# Reading a minibinder's interface with shikimate kinase

The target is shikimate kinase from Nitrospinota.

Target sequence: MNIVLMGYRGTGKSVVGKILSKQLKRPLFSIDRMIMEDAGCDISDIVEQCGWPRFREMEADVVSRVAVRDGCIIDCGGGVVLNPDNVELLKRNGKVVLLDASLEVILERLQRGRDRPPLTEGLSFEEEQKKVYEERAPLYSAVADMVCDTSRARPGQTVQQIIERMHNYGWI

Starting design: SRRRRELERQLDRLERAKSAVMRFLRRQLTAAQRRGDPRTAERIRELRMAIYRLYEALEEAFVELIEEEER

The starting design is a 71-residue minibinder with two helices. Helix 1 runs past target Arg154, Val15 and Arg112 to Glu48. Helix 2 begins beside target Asp42 and Asp45, crosses Met36 and Arg33, and continues along Lys18, Ile19, Lys22 and Gln23.

All structures here are models, and the effects on binding are predicted from them rather than measured. Each design applies binder edits to the current lead, initially the starting design, and is compared with it.

## Design 1

What follows from Arg23Lys + Arg26Ser + Glu64Lys, spread over both helices?

Result: The design ranks far lower and is dropped. In the lead, binder Arg23 hydrogen-bonds to the target backbone at Gln111 and Arg112, while Arg26 and Glu64 form salt bridges with target Glu48 and Lys22. The edited binder cannot be placed reliably, so its contacts are unknown and no single edit can be blamed.

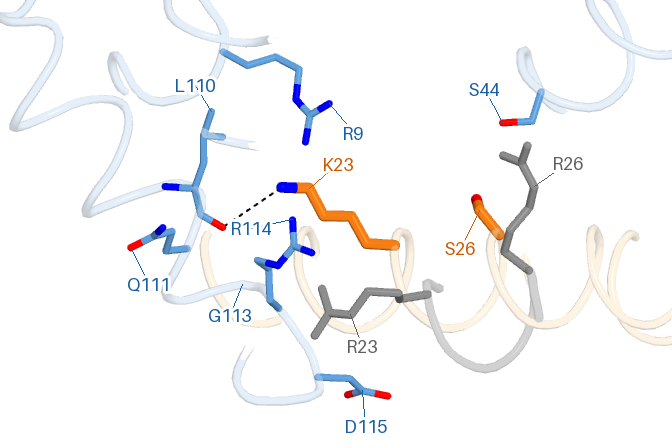
Arg23Lys and Arg26Ser with target Ser44, Gln111 and Arg114, showing old side chains in gray, new ones in orange and target residues in blue. These views use one predicted model apiece and draw its polar contacts as dashes; the text follows the consensus of the predictions, so the two can differ.

## Design 2

How does Glu70Leu, at the end of helix 2, fare?

Result: It is expected to be a much stronger binder and becomes the current lead. The glutamate has no lasting contact, whereas leucine rests against target Gln23, Gly156 and Gln160. Burying a nonpolar side chain here probably outweighs the salt bridges that helix 1 loses with target Arg112 and Arg154.

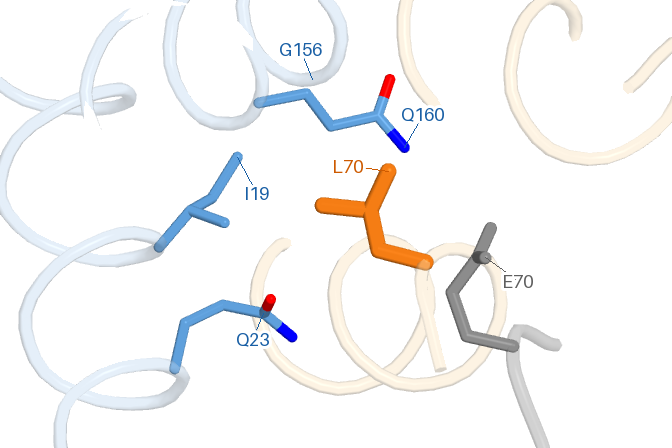
Glu70Leu with target Ile19, Gln23, Gly156 and Gln160.

## Design 3

What does Ile66Leu + Leu70Ser do in helix 2?

Result: This is a poorer predicted binder, so the lead stays. Either side chain at binder position 66 only grazes target Ile19. Small, polar Ser70 gives up the leucine's packing, which makes it the likelier cause.

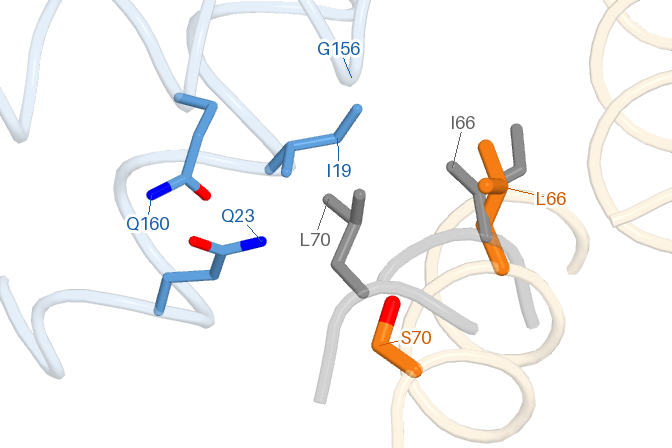
Ile66Leu and Leu70Ser with target Ile19, Gln23, Gly156 and Gln160.

## Design 4

How does Arg26His in helix 1 compare?

Result: It underperforms badly in silico and is set aside. In the current lead, binder Arg26 hydrogen-bonds to target Ser44 and pairs with Asp45 and Glu48. Histidine, shorter and mostly uncharged, keeps no stable hold on this acidic patch, which may contribute to the drop.

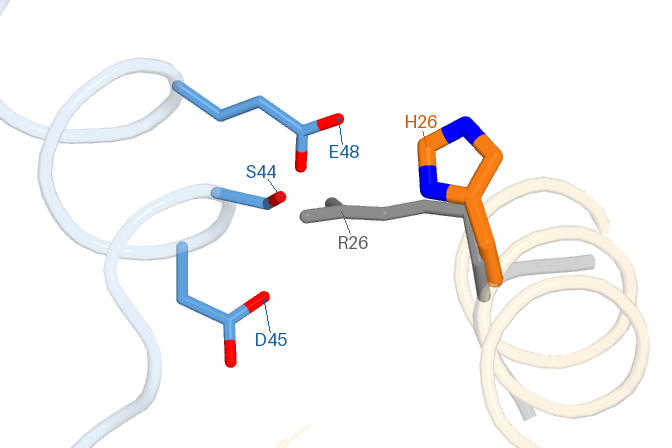
Arg26His with target Ser44, Asp45 and Glu48.

## Design 5

Where does Arg5His + Leu11Glu + Glu64His, involving both helices, rank?

Result: It ranks lower and is not kept. Binder His5 still lies against target Arg154, without the arginine's like charge. However, Glu11 puts a charge against nonpolar target Val15, and His64 loses the salt bridge to target Lys22. Either could offset any relief at position 5.

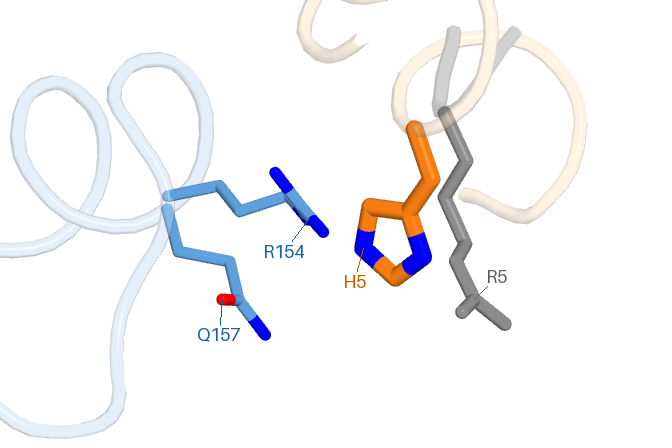
Arg5His with target Arg154 and Gln157.

## Design 6

What is the effect of Glu59Trp, midway along helix 2?

Result: A much weaker binder is expected, and the lead stands. The glutamate hydrogen-bonds to target Ser14 and pairs with Lys18 while packing on Val15. Tryptophan touches all of these but loses the polar bonds, suggesting that bulk cannot replace a matched charge here.

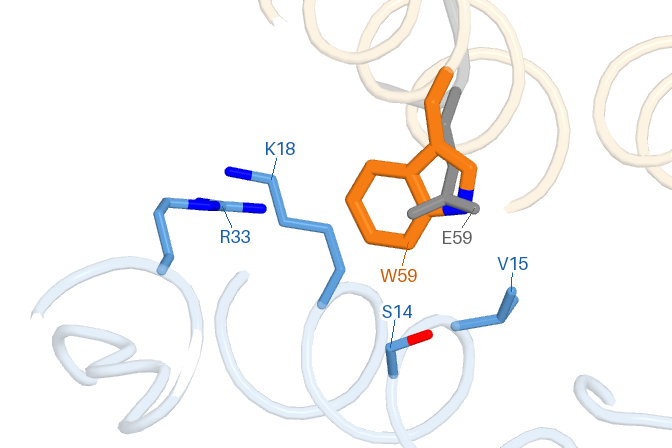
Glu59Trp with target Ser14, Val15, Lys18 and Arg33.

## Design 7

How does helix 2 take Arg45His + Met49Ala + Leu70Met?

Result: The design is a far poorer predicted binder and is discarded. Binder Met70 extends its packing to target Ile19 and Val159. But His45 gives up most of the arginine's contact with target Asp45 and Gln49, and Ala49 no longer reaches target Met36, Gly40 or Cys41. These losses may mask any benefit at position 70.

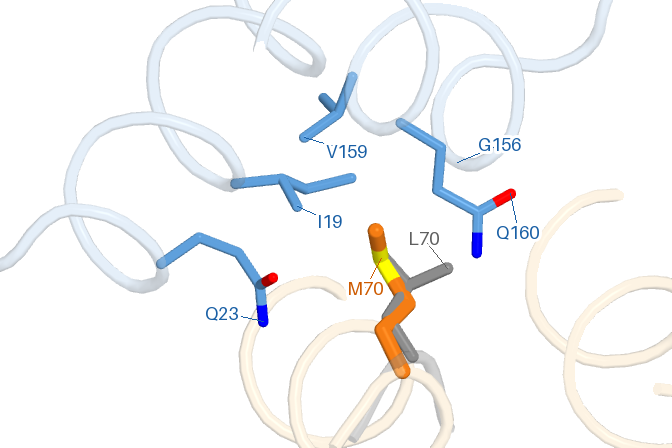
Leu70Met with target Ile19, Gln23, Gly156, Val159 and Gln160.

## Design 8

What happens with Glu8Lys, early in helix 1?

Result: It ranks far below the current lead, which stays. The glutamate packs against target Arg154 and Pro155 and hydrogen-bonds to the Gly156 backbone. With lysine, no dependable binding arrangement emerges. Repulsion from Arg154 is a plausible reason.

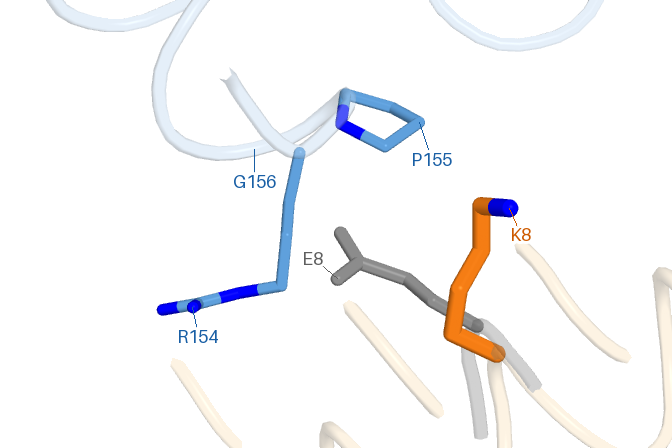
Glu8Lys with target Arg154, Pro155 and Gly156.

## Design 9

How does Leu29Tyr in helix 1 perform?

Result: It underperforms in silico and is dropped. Both side chains only brush target Asp45 and Glu48, so the direct contacts do not explain the outcome. The larger ring may disturb its neighbors, since binder Arg26 loses its hydrogen bond to the target Ser44 backbone.

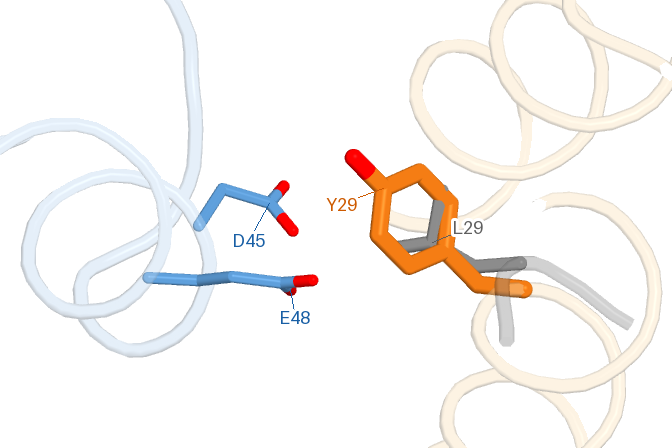
Leu29Tyr with target Asp45 and Glu48.

## Design 10

What does Met49Ala in helix 2 do by itself?

Result: The design is expected to be a much weaker binder and is not kept. Methionine's long, flexible side chain covers target Met36, Gly40 and Cys41, which alanine cannot reach. Losing this packing appears costly enough that it could account for Design 7 as well.

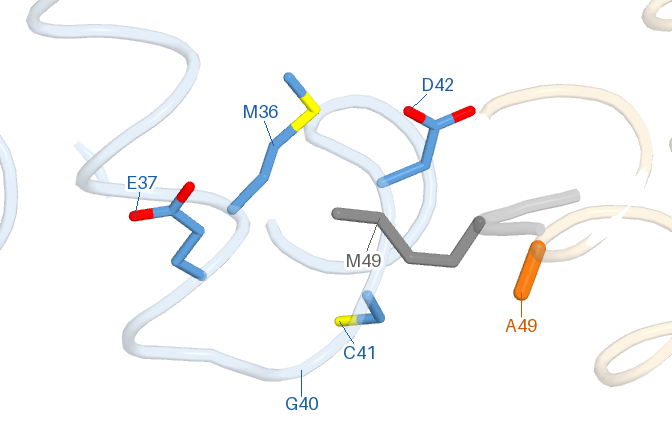
Met49Ala with target Met36, Gly40 and Cys41.

## Design 11

What comes of Arg5Glu + Val63Ala + Leu70Ser across the two helices?

Result: It ranks far lower, leaving the lead in place. Despite its opposite charge, binder Glu5 hardly meets target Arg154. Ala63 keeps target Lys18 and Ile19 but loses Lys22, and Ser70 only skims target Gln23 and Gln160. The serine is suspect, as in Design 3, though it is not tested alone.

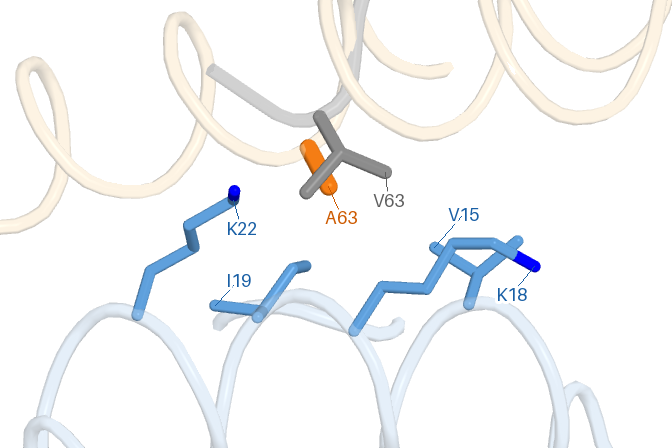
Val63Ala with target Val15, Lys18, Ile19 and Lys22.

## Design 12

How does helix 1 respond to Leu11Val + Arg26Ile + Gln33Leu?

Result: The design ranks about level, and the current lead is retained. Binder Val11 draws back from target Val15, Ile26 loses the arginine's bonds to the acidic patch, and position 33 remains marginal beside target Glu48. The contacts do not explain why this is tolerated when Arg26His is not. Lost bonds alone therefore seem an incomplete account of Design 4.

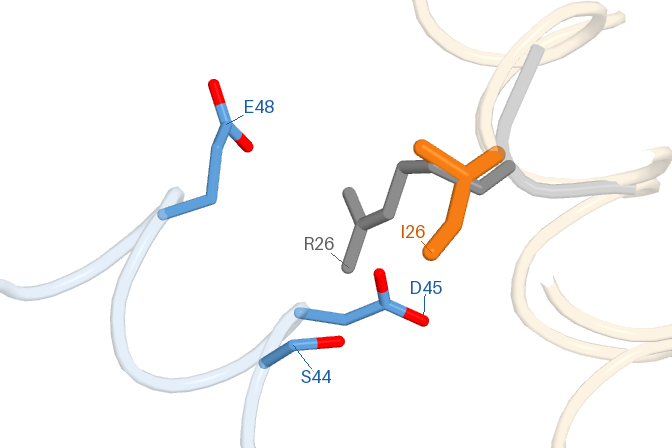
Arg26Ile with target Ser44, Asp45 and Glu48.

## Design 13

Where does Arg48Asn in helix 2 leave the design?

Result: It is a much poorer predicted binder and is set aside. The arginine forms salt bridges with target Asp42 and Asp45 and a hydrogen bond with Ser44. Short, neutral asparagine scarcely reaches the aspartates, suggesting a need for length and positive charge.

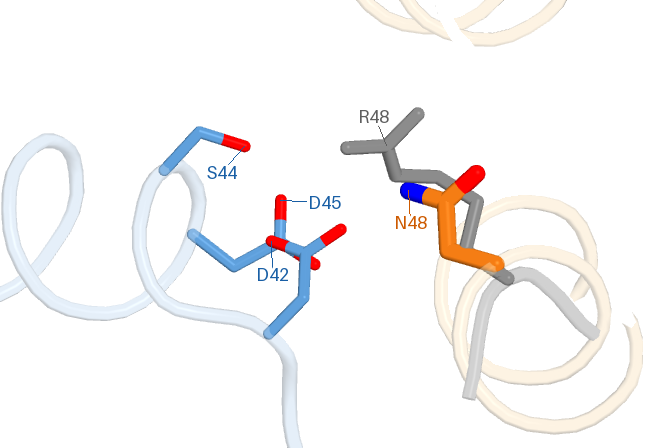
Arg48Asn with target Asp42, Ser44 and Asp45.

## Design 14

How does Arg9Asp + Arg48Lys, one edit in each helix, compare?

Result: It outperforms the current lead in silico and replaces it. Binder Asp9 forms a salt bridge with target Arg154, where the arginine had no consistent partner. Lys48 preserves the bonds to target Asp42, Ser44 and Asp45. The new charge pair is a plausible source of the gain, but neither edit is isolated.

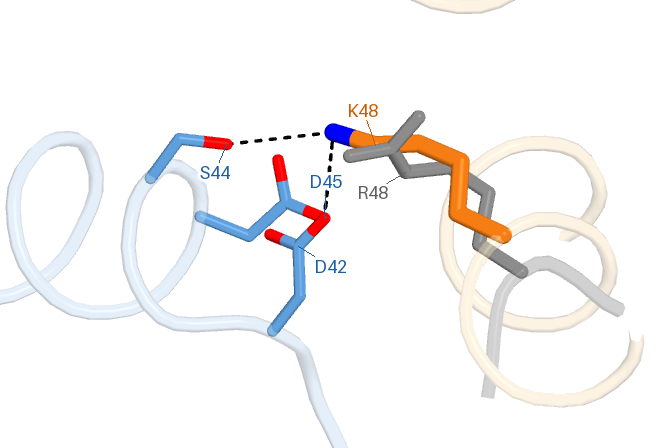
Arg48Lys with target Asp42, Ser44 and Asp45.

## Design 15

What does Tyr52Phe + Glu56Asp + Val63Ala do along helix 2?

Result: This is a better predicted binder and becomes the current lead. Binder Phe52 still packs on target Arg33 and Met36, Asp56 still pairs with target Lys18 and Arg33, and Ala63 still touches target Lys18 and Ile19. Binder Glu59, Glu60 and Ile66 gain packing, although Glu64 loses its salt bridge. The smaller side chains may together let the helix settle closer.

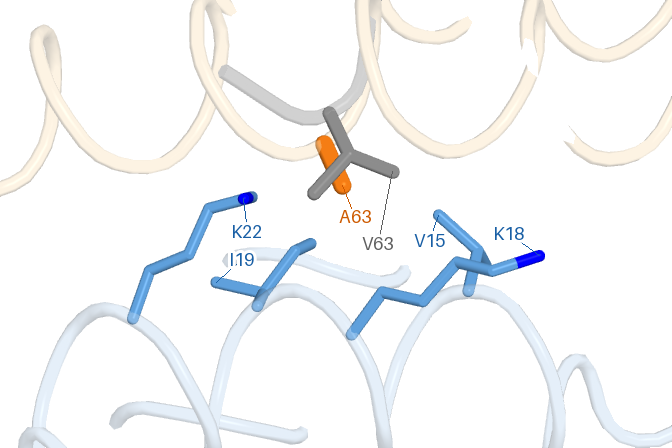
Val63Ala with target Val15, Lys18, Ile19 and Lys22.

## Design 16

How does Asp9Glu + Leu70Glu, near opposite ends of the binder, fare?

Result: It is expected to be a weaker binder, so the lead holds. Binder Glu9 keeps the charge but loses the salt bridge to target Arg154, perhaps because its length fits poorly. Glu70 retains only target Gln160 from the leucine's contacts, consistent with Design 2.

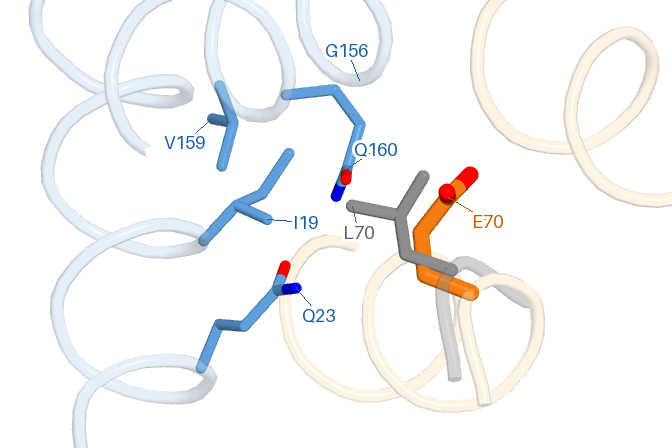
Leu70Glu with target Gln23, Gly156, Val159 and Gln160.

## Design 17

What is the outcome of Lys48Arg + Ala63Ile + Glu67Met in helix 2?

Result: The design ranks much lower and is dropped. Binder Arg48 keeps the lysine's bonds, Ile63 adds contact with target Lys22, and Met67 loses target Ile19. Binder Glu59 also lets go of target Ser14, and Asp12 of target Arg112. The bulkier isoleucine may shift the helix, though the edits cannot be separated.

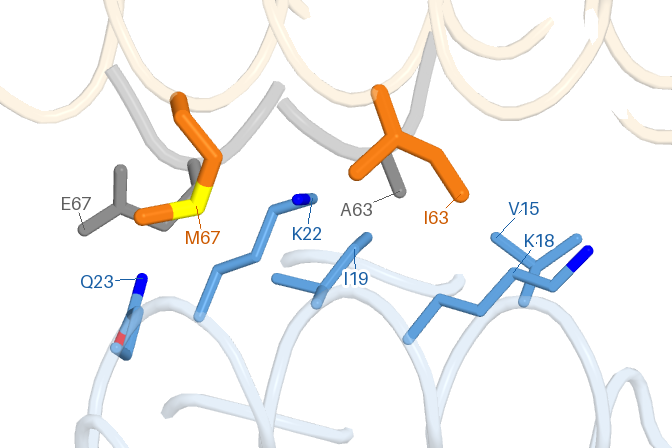
Ala63Ile and Glu67Met with target Lys18, Ile19, Lys22 and Gln23.

## Design 18

What does Asp12Glu do in helix 1?

Result: Its ranking is essentially unchanged, and the lead stays. Both acids form a salt bridge with target Arg112, whose flexible side chain can probably accommodate either length.

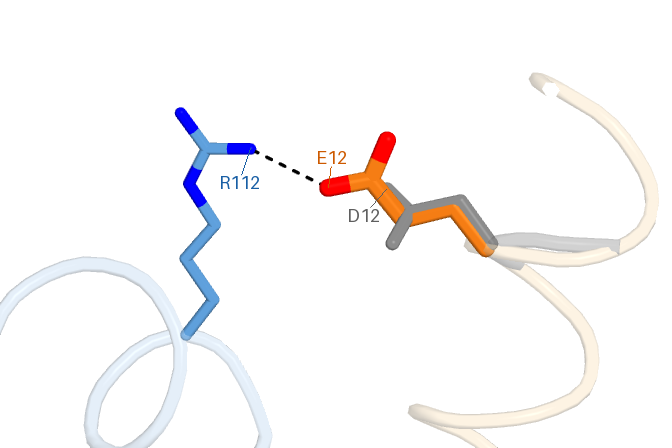
Asp12Glu with target Arg112.

## What this target wants from a binder

The best overall is Design 15, carrying Arg9Asp + Arg48Lys + Tyr52Phe + Glu56Asp + Val63Ala + Glu70Leu. It ranks far above the start, and its interface is modelled with confidence.

Final design: SRRRRELEDQLDRLERAKSAVMRFLRRQLTAAQRRGDPRTAERIRELKMAIFRLYDALEEAFAELIEEELR

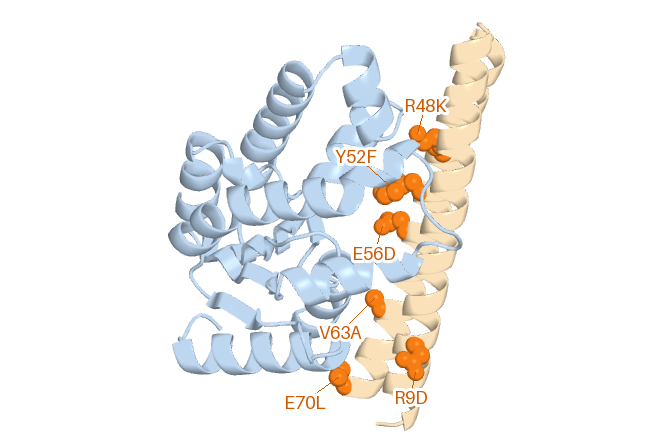
The final complex, with the target in pale blue, the binder in pale orange and side chains that differ from the start as orange spheres.

The predictions favor nonpolar packing at binder Met49, against target Met36 and the neighboring loop, and at Leu70, against target Gln23, Gly156, Val159 and Gln160. They also favor matched charges: Glu8 near target Arg154, Glu59 at target Ser14 and Lys18, either acid at position 12 facing target Arg112, and lysine or arginine at position 48 facing target Asp42 and Asp45.

Asp9 and the smaller Phe52, Asp56 and Ala63 are supported only in combination. Arginine at position 26 is retained, but can be replaced in at least one context.

The predictions argue against lysine at binder position 8, histidine at 26, tyrosine at 29, asparagine at 48, alanine at 49 and tryptophan at 59. Glutamate at 70 is also disfavored, as is serine there, though only in combined edits.